# A nanobody and its target, side chain by side chain

The target is the TERF1-interacting nuclear factor 2 N-terminal domain-containing protein from Cyanophyceae.

Target sequence: MEISLLRQLWSIVESFPNHRLSSLDDSSLLRSLIDSLQSDPSFEPHHLPVVRHYILTRLPLIREISQQM

Starting nanobody, numbered sequentially rather than by an antibody scheme: EVQLVESGGGLVQAGGSLRLFCAASGFLVRDNIMAWLRQAPGKRREWVADIDKAGNLYYADSVKDRFTISRDNAKNTVSLQMNSLKPEDTAIYFCARIEYIYTPSSPLGPKTRAYWGQGTQVTVSS

The two are predicted to dock like this:
């Protein structure tokens, strides 16, 4: 997976300020993150399968990091 | 019993190095995605690095080329070698395990759960 894509993903996860991500079911959380990544004009569609897999396998970690105190 | 125990933290001067260890019991590190997270005082927990079952390595941009995650399957440990340390690396570092709990045949793929240990403190003085 490209370094710029990994950076964009974790920037979204770590900067999101509320519980909305952590309260979504798996499919809604995945879609929200993918939609955010795809909103960047530099996103390349052929990266979608690898980034989708990366997100799915780390969803519990993503939820934990996205939560506010 | 499943446990993750982090160690190797301490006080080090800027530019120095430390090596963290994560000792796992009750499961095999080779069968899991393993990660390092960190939390600085007053800040949110942040992802640092992870290693998947195939051995692919992933790093946060802030630590790329300075930190190295590795896995020792014989000792059932995961390590984080931290070089060129900066004061902004000061944090409690946590080892995390991502366990697969459902079959791969589900429409979204396997369900997962995350666990982490108590953490080890790293303090980098300027």

Every structure and every shift in binding described here is computed, not measured.

## CDR2 and CDR3 along the target's Tyr54 to Leu61

Round 1 makes the mutation Tyr58Arg in the binder's CDR2, where the tyrosine rests against the target's Leu6 and Tyr54. The variant's predicted affinity sinks far below that of the starting sequence, which remains the working design. No reliable bound arrangement emerges. A flexible, charged chain is probably a poor substitute for a flat ring on this largely nonpolar patch.

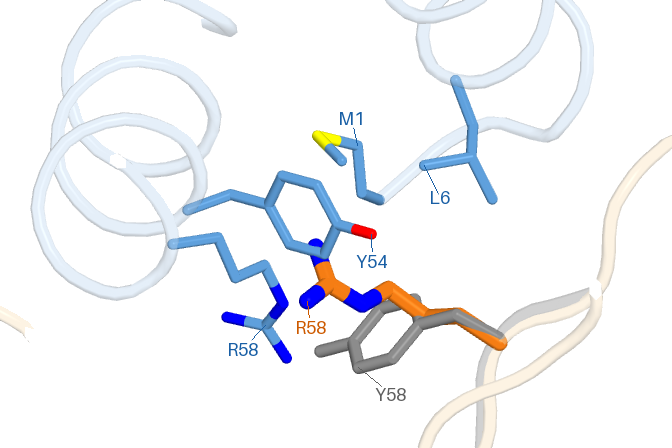
Tyr58Arg overlaid on the earlier pose, with the old side chain gray, the new one orange, and target residues Leu6, Tyr54 and Arg58 blue. Only one of the repeated predictions is pictured each time, with dashes for its possible hydrogen bonds; the text counts only contacts that most of the models share.

Round 2 brings Pro110Leu to CDR3, replacing a proline that has no lasting contact with the target. Predicted affinity increases greatly, and this becomes the working design. Leu110 reaches the target's Leu56, while framework residues Leu37, Arg44 and Trp116 gain contacts with the target's Ile65, Gln68 and Leu61, respectively. Burying two leucines together likely helps, and removing proline may also let the loop settle.

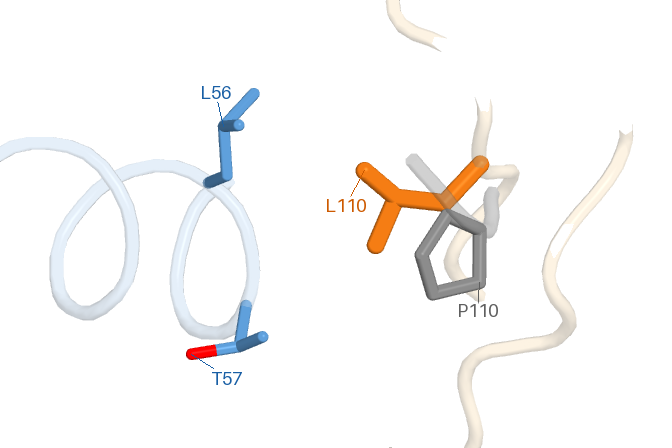
Pro110Leu beside the target's Leu56 and Thr57.

Round 3 tries Thr112Leu, at a CDR3 threonine lying against the target's Thr57 and Pro60. Owing to this mutation, the modelled complex weakens sharply. The binder can no longer be placed with confidence, which suggests that a larger, wholly nonpolar side chain fits badly so close to the target helix.

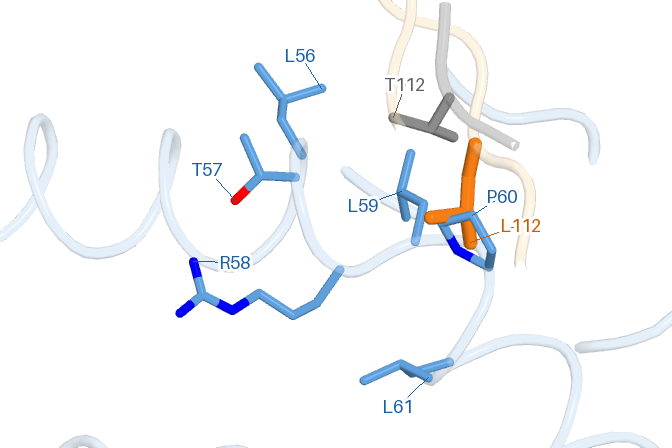
Thr112Leu overlaid on the earlier pose, with target residues Leu56 through Leu61.

Round 4 examines Ile98Tyr. In the working design, this CDR3 isoleucine nestles against the target's Pro60 and Leu61. Predicted binding is greatly diminished, and the model offers no dependable geometry. Tyrosine's long, rigid side chain may be too much for a space that accommodates isoleucine.

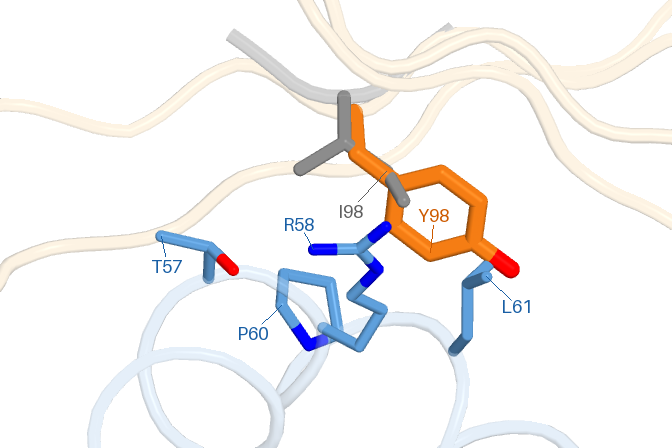
Ile98Tyr superimposed on the earlier pose, near the target's Arg58, Pro60 and Leu61.

Round 5 puts Ile98Trp at the same spot, again replacing the contact with the target's Pro60 and Leu61. Computed engagement of the target wanes steeply, with no trustworthy picture of the complex. Both aromatic replacements point toward a size or shape limit, and Ile98 stays.

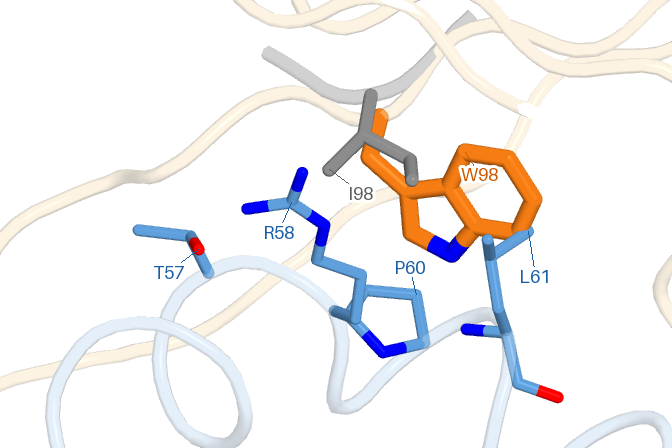
Ile98Trp superimposed on the earlier pose, near the target's Arg58, Pro60 and Leu61.

Round 6 introduces Leu108Pro in CDR3, where leucine spans the target's Asp26, Ser27 and Leu56. The predicted affinity trails that of the working design by a wide margin. Proline keeps no stable hold on the target, and binder residues Leu37 and Trp116 part from the target's Ile65 and Leu61, although the binder's Asp50 now presses against target Arg58. Proline probably lacks the reach and may reshape the loop.

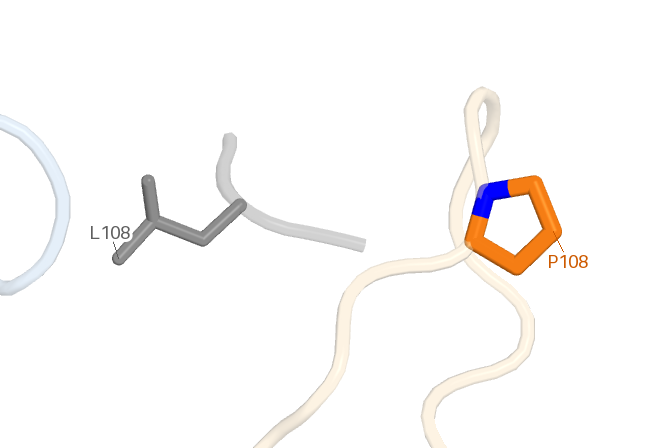
Leu108Pro, with the old binder overlaid on the new pose and no target residue near enough to draw.

## CDR2 beside the target's Tyr54

Round 7 tests Tyr58Phe, removing the hydroxyl from the binder ring that lies on the target's Leu6 and Tyr54. Affinity is predicted to stay about level with the working design, which keeps its tyrosine. Phenylalanine preserves both contacts, so the ring appears to do the work while the hydroxyl adds little.

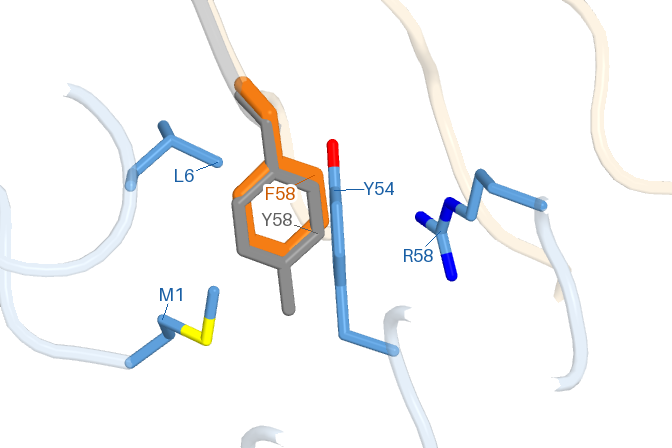
Tyr58Phe with the target's Met1, Leu6, Tyr54 and Arg58.

Round 8 places Asp50Phe in CDR2, where aspartate forms a hydrogen bond with the target's Tyr54 and a salt bridge with its Arg58. Predicted affinity decreases drastically, and the binding geometry becomes uncertain. Phenylalanine can make neither interaction, so it likely leaves these polar target groups without their partner while crowding them.

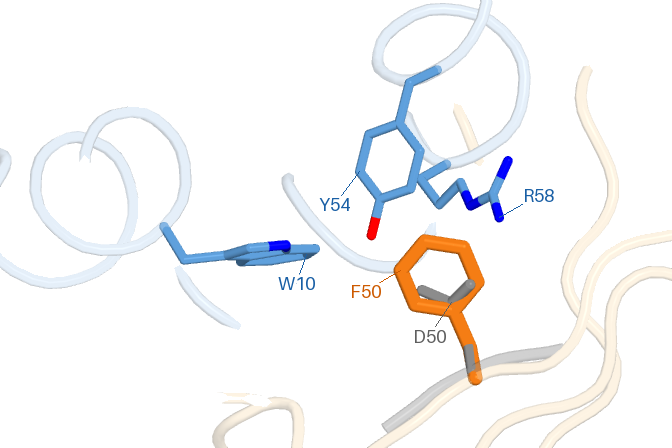
Asp50Phe overlaid on the earlier pose, among the target's Trp10, Tyr54 and Arg58.

## CDR3 around the target's Leu56 and Thr57

Round 9 makes Leu110Phe, changing the binder leucine that meets the target's Leu56. With this mutation, the modelled complex weakens greatly. The ring still touches Leu56, and binder Arg44 gains the target's Met69, but binder Trp116 loses the target's Leu61. The bulkier ring may shift how the nanobody sits, though the contacts alone do not explain so large a drop.

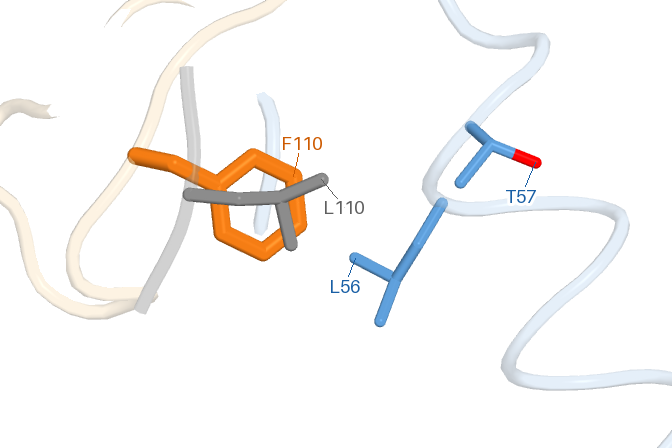
Leu110Phe next to the target's Leu56 and Thr57.

Round 10 looks at Leu108Phe, at the binder leucine bridging the target's Asp26, Ser27 and Leu56. Predicted binding is diminished. Phenylalanine keeps those neighbours and adds the target's Leu30, while binder Leu37 slips off target Ile65. Accommodating the ring may cost more elsewhere than the extra local contact returns.

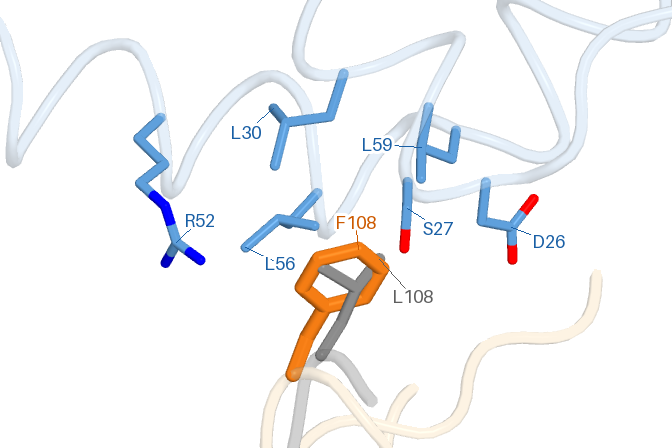
Leu108Phe among target residues including Asp26, Ser27, Leu30 and Leu56.

Round 11 tries Tyr100Trp, at a CDR3 tyrosine leaning on the target's Thr57. Modelled engagement of the target wanes. Tryptophan still meets Thr57, but binder Leu37 loses target Ile65, and binder Arg44 loses hydrogen bonds to the target's Asn18 and Phe16 backbone. The larger ring finds no new partner and may nudge the framework out of position.

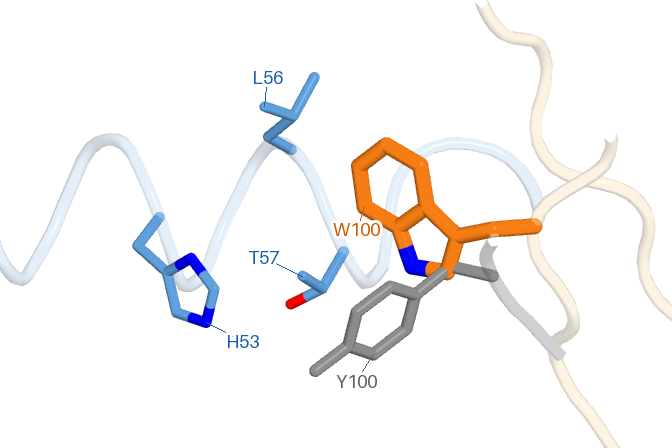
Tyr100Trp beside the target's His53, Leu56 and Thr57.

## The Leu6 patch and the helical surface around Thr57

Round 12 returns to CDR2 with Tyr58Asp, replacing the ring that covers the target's Leu6 and Tyr54. The expected affinity falls far short of the working design's. Aspartate touches Leu6 but not Tyr54. Binder Asp61 also stops packing against target Arg7, while binder Arg44 picks up target Met69. Together with the arginine and phenylalanine variants, this suggests that the patch prefers an aromatic face to either charge.

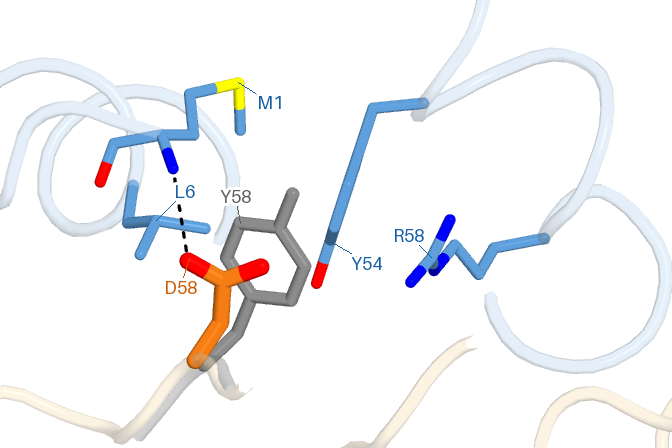
Tyr58Asp with the target's Met1, Leu6, Tyr54 and Arg58.

Round 13 makes Tyr100Ile, again changing the CDR3 ring that lies against the target's Thr57. Predicted affinity rises above that of the working design, and the mutation is carried forward alongside Leu110. Isoleucine retains Thr57, although binder Arg44 loses its bond to the target's Phe16 backbone and binder Leu108 leaves target Ser27. These contacts do not explain the gain. A compact hydrophobic group may simply fit here more easily than a ring.

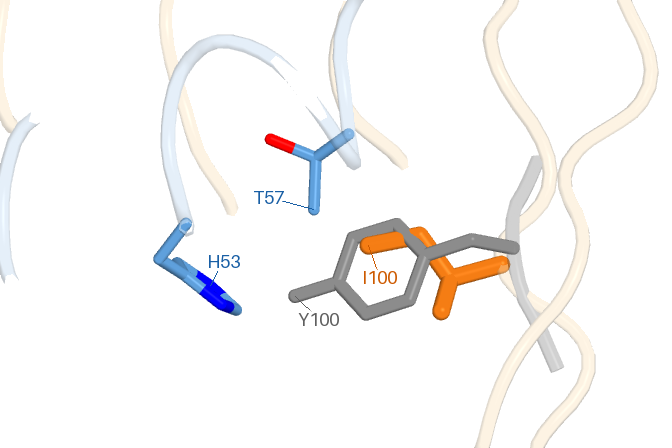
Tyr100Ile beside the target's His53 and Thr57.

Round 14 brings Arg113Ile to CDR3, where the arginine only grazes the target's Pro60. Computed affinity decreases sharply relative to the new working design. Isoleucine is just as marginal a contact, yet binder Leu37 and Asp61 lose their packing against target Leu61 and Arg7, and binder Arg44 loses its hydrogen bond to target Asn18. The effect looks indirect, perhaps because arginine helps hold CDR3 in shape.

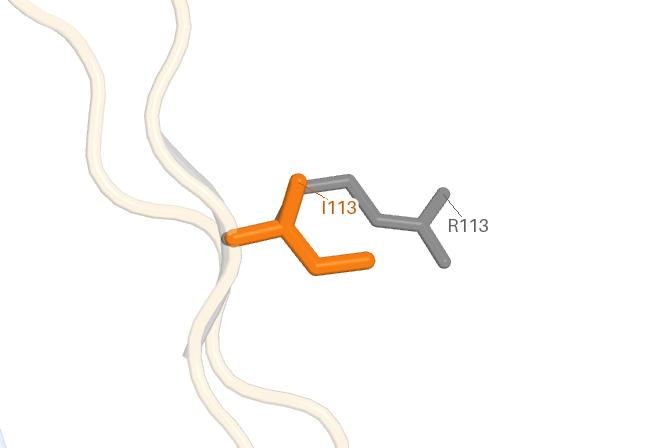
Arg113Ile, with no target residue close enough to be shown.

Round 15 tests Ile100Asp, at the binder isoleucine now resting on the target's Thr57. Owing to this change, the predicted complex weakens severely. Aspartate makes no persistent contact, and binder residues Leu108, Leu110 and Trp116 let go of the target's Asp26, Leu56 and Leu61, respectively. A backbone hydrogen bond from binder Trp47 to target Glu14 appears. The charged group probably prefers water, loosening the surrounding loop.

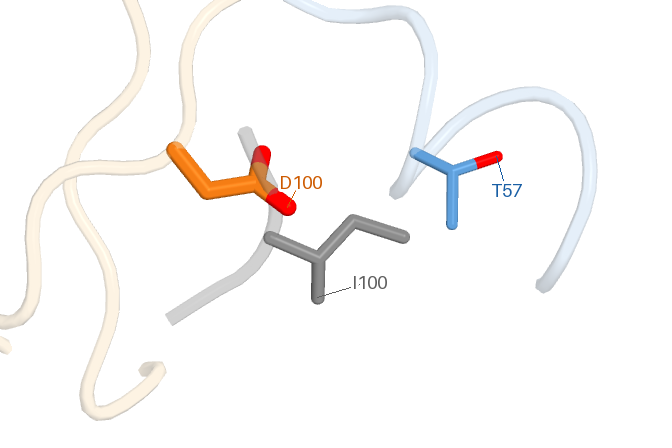
Ile100Asp near the target's Thr57.

Round 16 examines Leu108Lys, where the binder's leucine currently touches the target's Asp26 and Leu56. Binding is predicted to diminish. Lysine keeps Leu56 and hydrogen-bonds to the target's Ser27, but forms no salt bridge with Asp26, while binder Ile98 gains target Thr57. The new polar bond apparently does not repay the loss of leucine's branched hydrophobic shape.

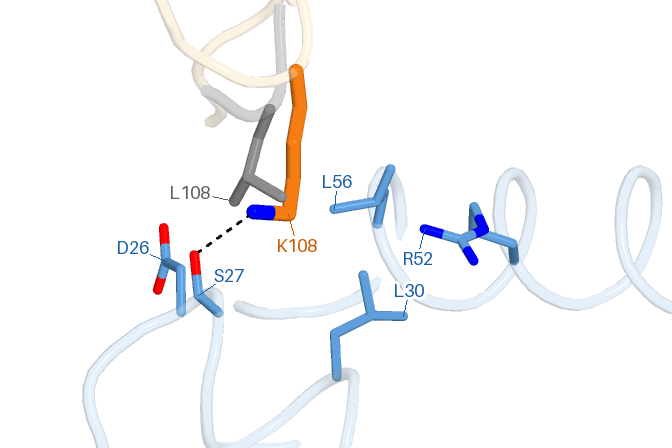
Leu108Lys among target residues including Asp26, Ser27 and Leu56.

Round 17 introduces Asp50Trp, replacing the CDR2 carboxylate that pairs with the target's Tyr54 and Arg58. Predicted engagement wanes dramatically, and no convincing bound arrangement is found. As with phenylalanine, the likely trouble is lost polar pairing plus added bulk, and these variants cannot separate the two.

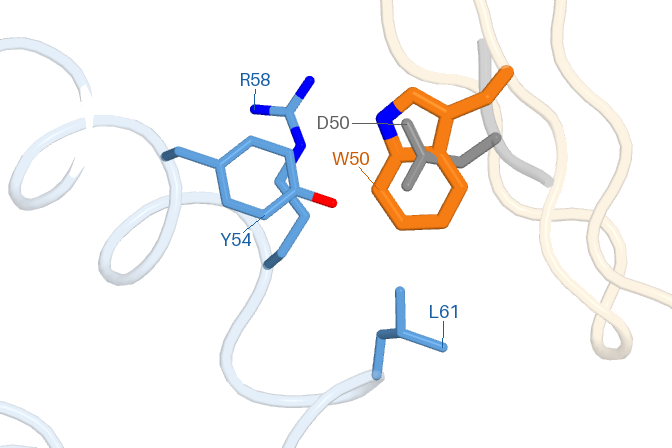
Asp50Trp overlaid on the earlier pose, with the target's Tyr54, Arg58 and Leu61.

Round 18 tries Thr112Asn, at the CDR3 threonine against the target's Thr57 and Pro60. The predicted affinity roughly equals that of the working design, so threonine stays. Asparagine keeps Pro60 and hydrogen-bonds to the Thr57 backbone. Binder residues Trp47, Leu108 and Lys111 gain interactions with the target's Glu14, Leu30 and Asp26, while binder Ile100 loses Thr57. These changes may offset one another, and the contrast with leucine suggests that the site suits compact polar residues.

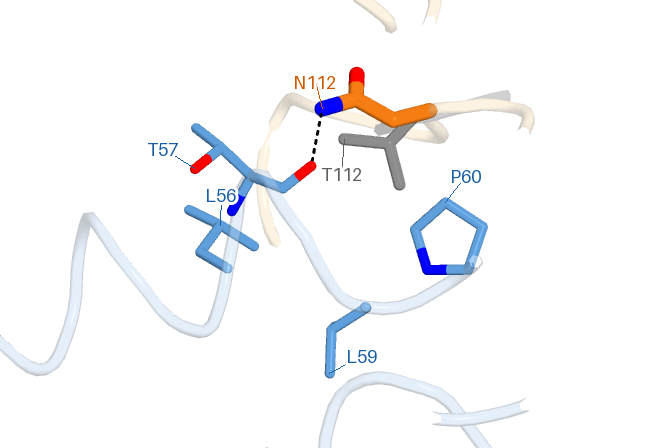
Thr112Asn with the target's Leu56, Thr57, Leu59 and Pro60.

## The whole interface

The best design overall is Tyr100Ile/Pro110Leu, predicted to bind far better than the starting nanobody and modelled with a confident interface.

Final sequence: EVQLVESGGGLVQAGGSLRLFCAASGFLVRDNIMAWLRQAPGKRREWVADIDKAGNLYYADSVKDRFTISRDNAKNTVSLQMNSLKPEDTAIYFCARIEIIYTPSSPLGLKTRAYWGQGTQVTVSS

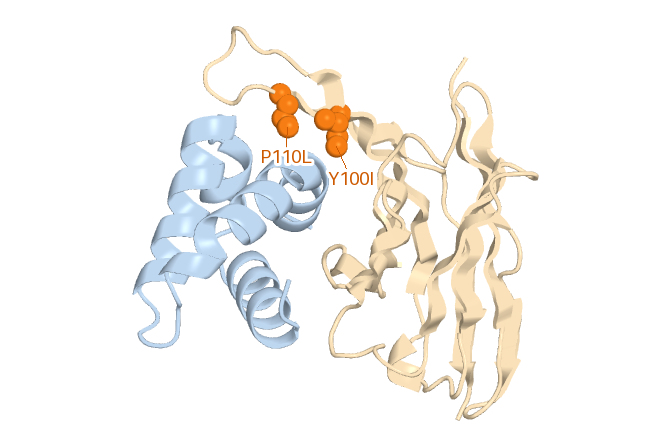
The final complex, with the target pale blue, the binder pale orange and the Tyr100Ile/Pro110Leu side chains as orange spheres.

The predictions favor medium-sized aliphatic side chains where CDR3 meets the target's helical stretch from Leu56 to Leu61. On the binder, that means Ile98 against target Arg58 and Leu61, Ile100 against target Thr57, and Leu108 and Leu110 around target Leu56. Aromatic rings fare worse at all these positions, even when they add a contact. Binder position 112 accepts a compact polar residue, either threonine or asparagine.

In CDR2, the predictions favor Asp50 as the partner for the target's Tyr54 and Arg58, and tyrosine or phenylalanine at binder position 58 to cover the target's Leu6 and Tyr54. The framework extends the modelled interface, with Trp47 on the target's Leu6 and Trp10, Leu37 and Trp116 around its Leu61, and salt bridges from Asp61 and Arg45 to its Arg7 and Glu64. No round mutates these framework residues, so their preferences remain untested.

On the binder side, the predictions argue against charge at 58, aspartate at 100, proline or lysine at 108, proline at 110, leucine at 112 and large rings at 50. They also favor keeping the binder's Arg113, a reminder that a residue can matter while hardly meeting the target.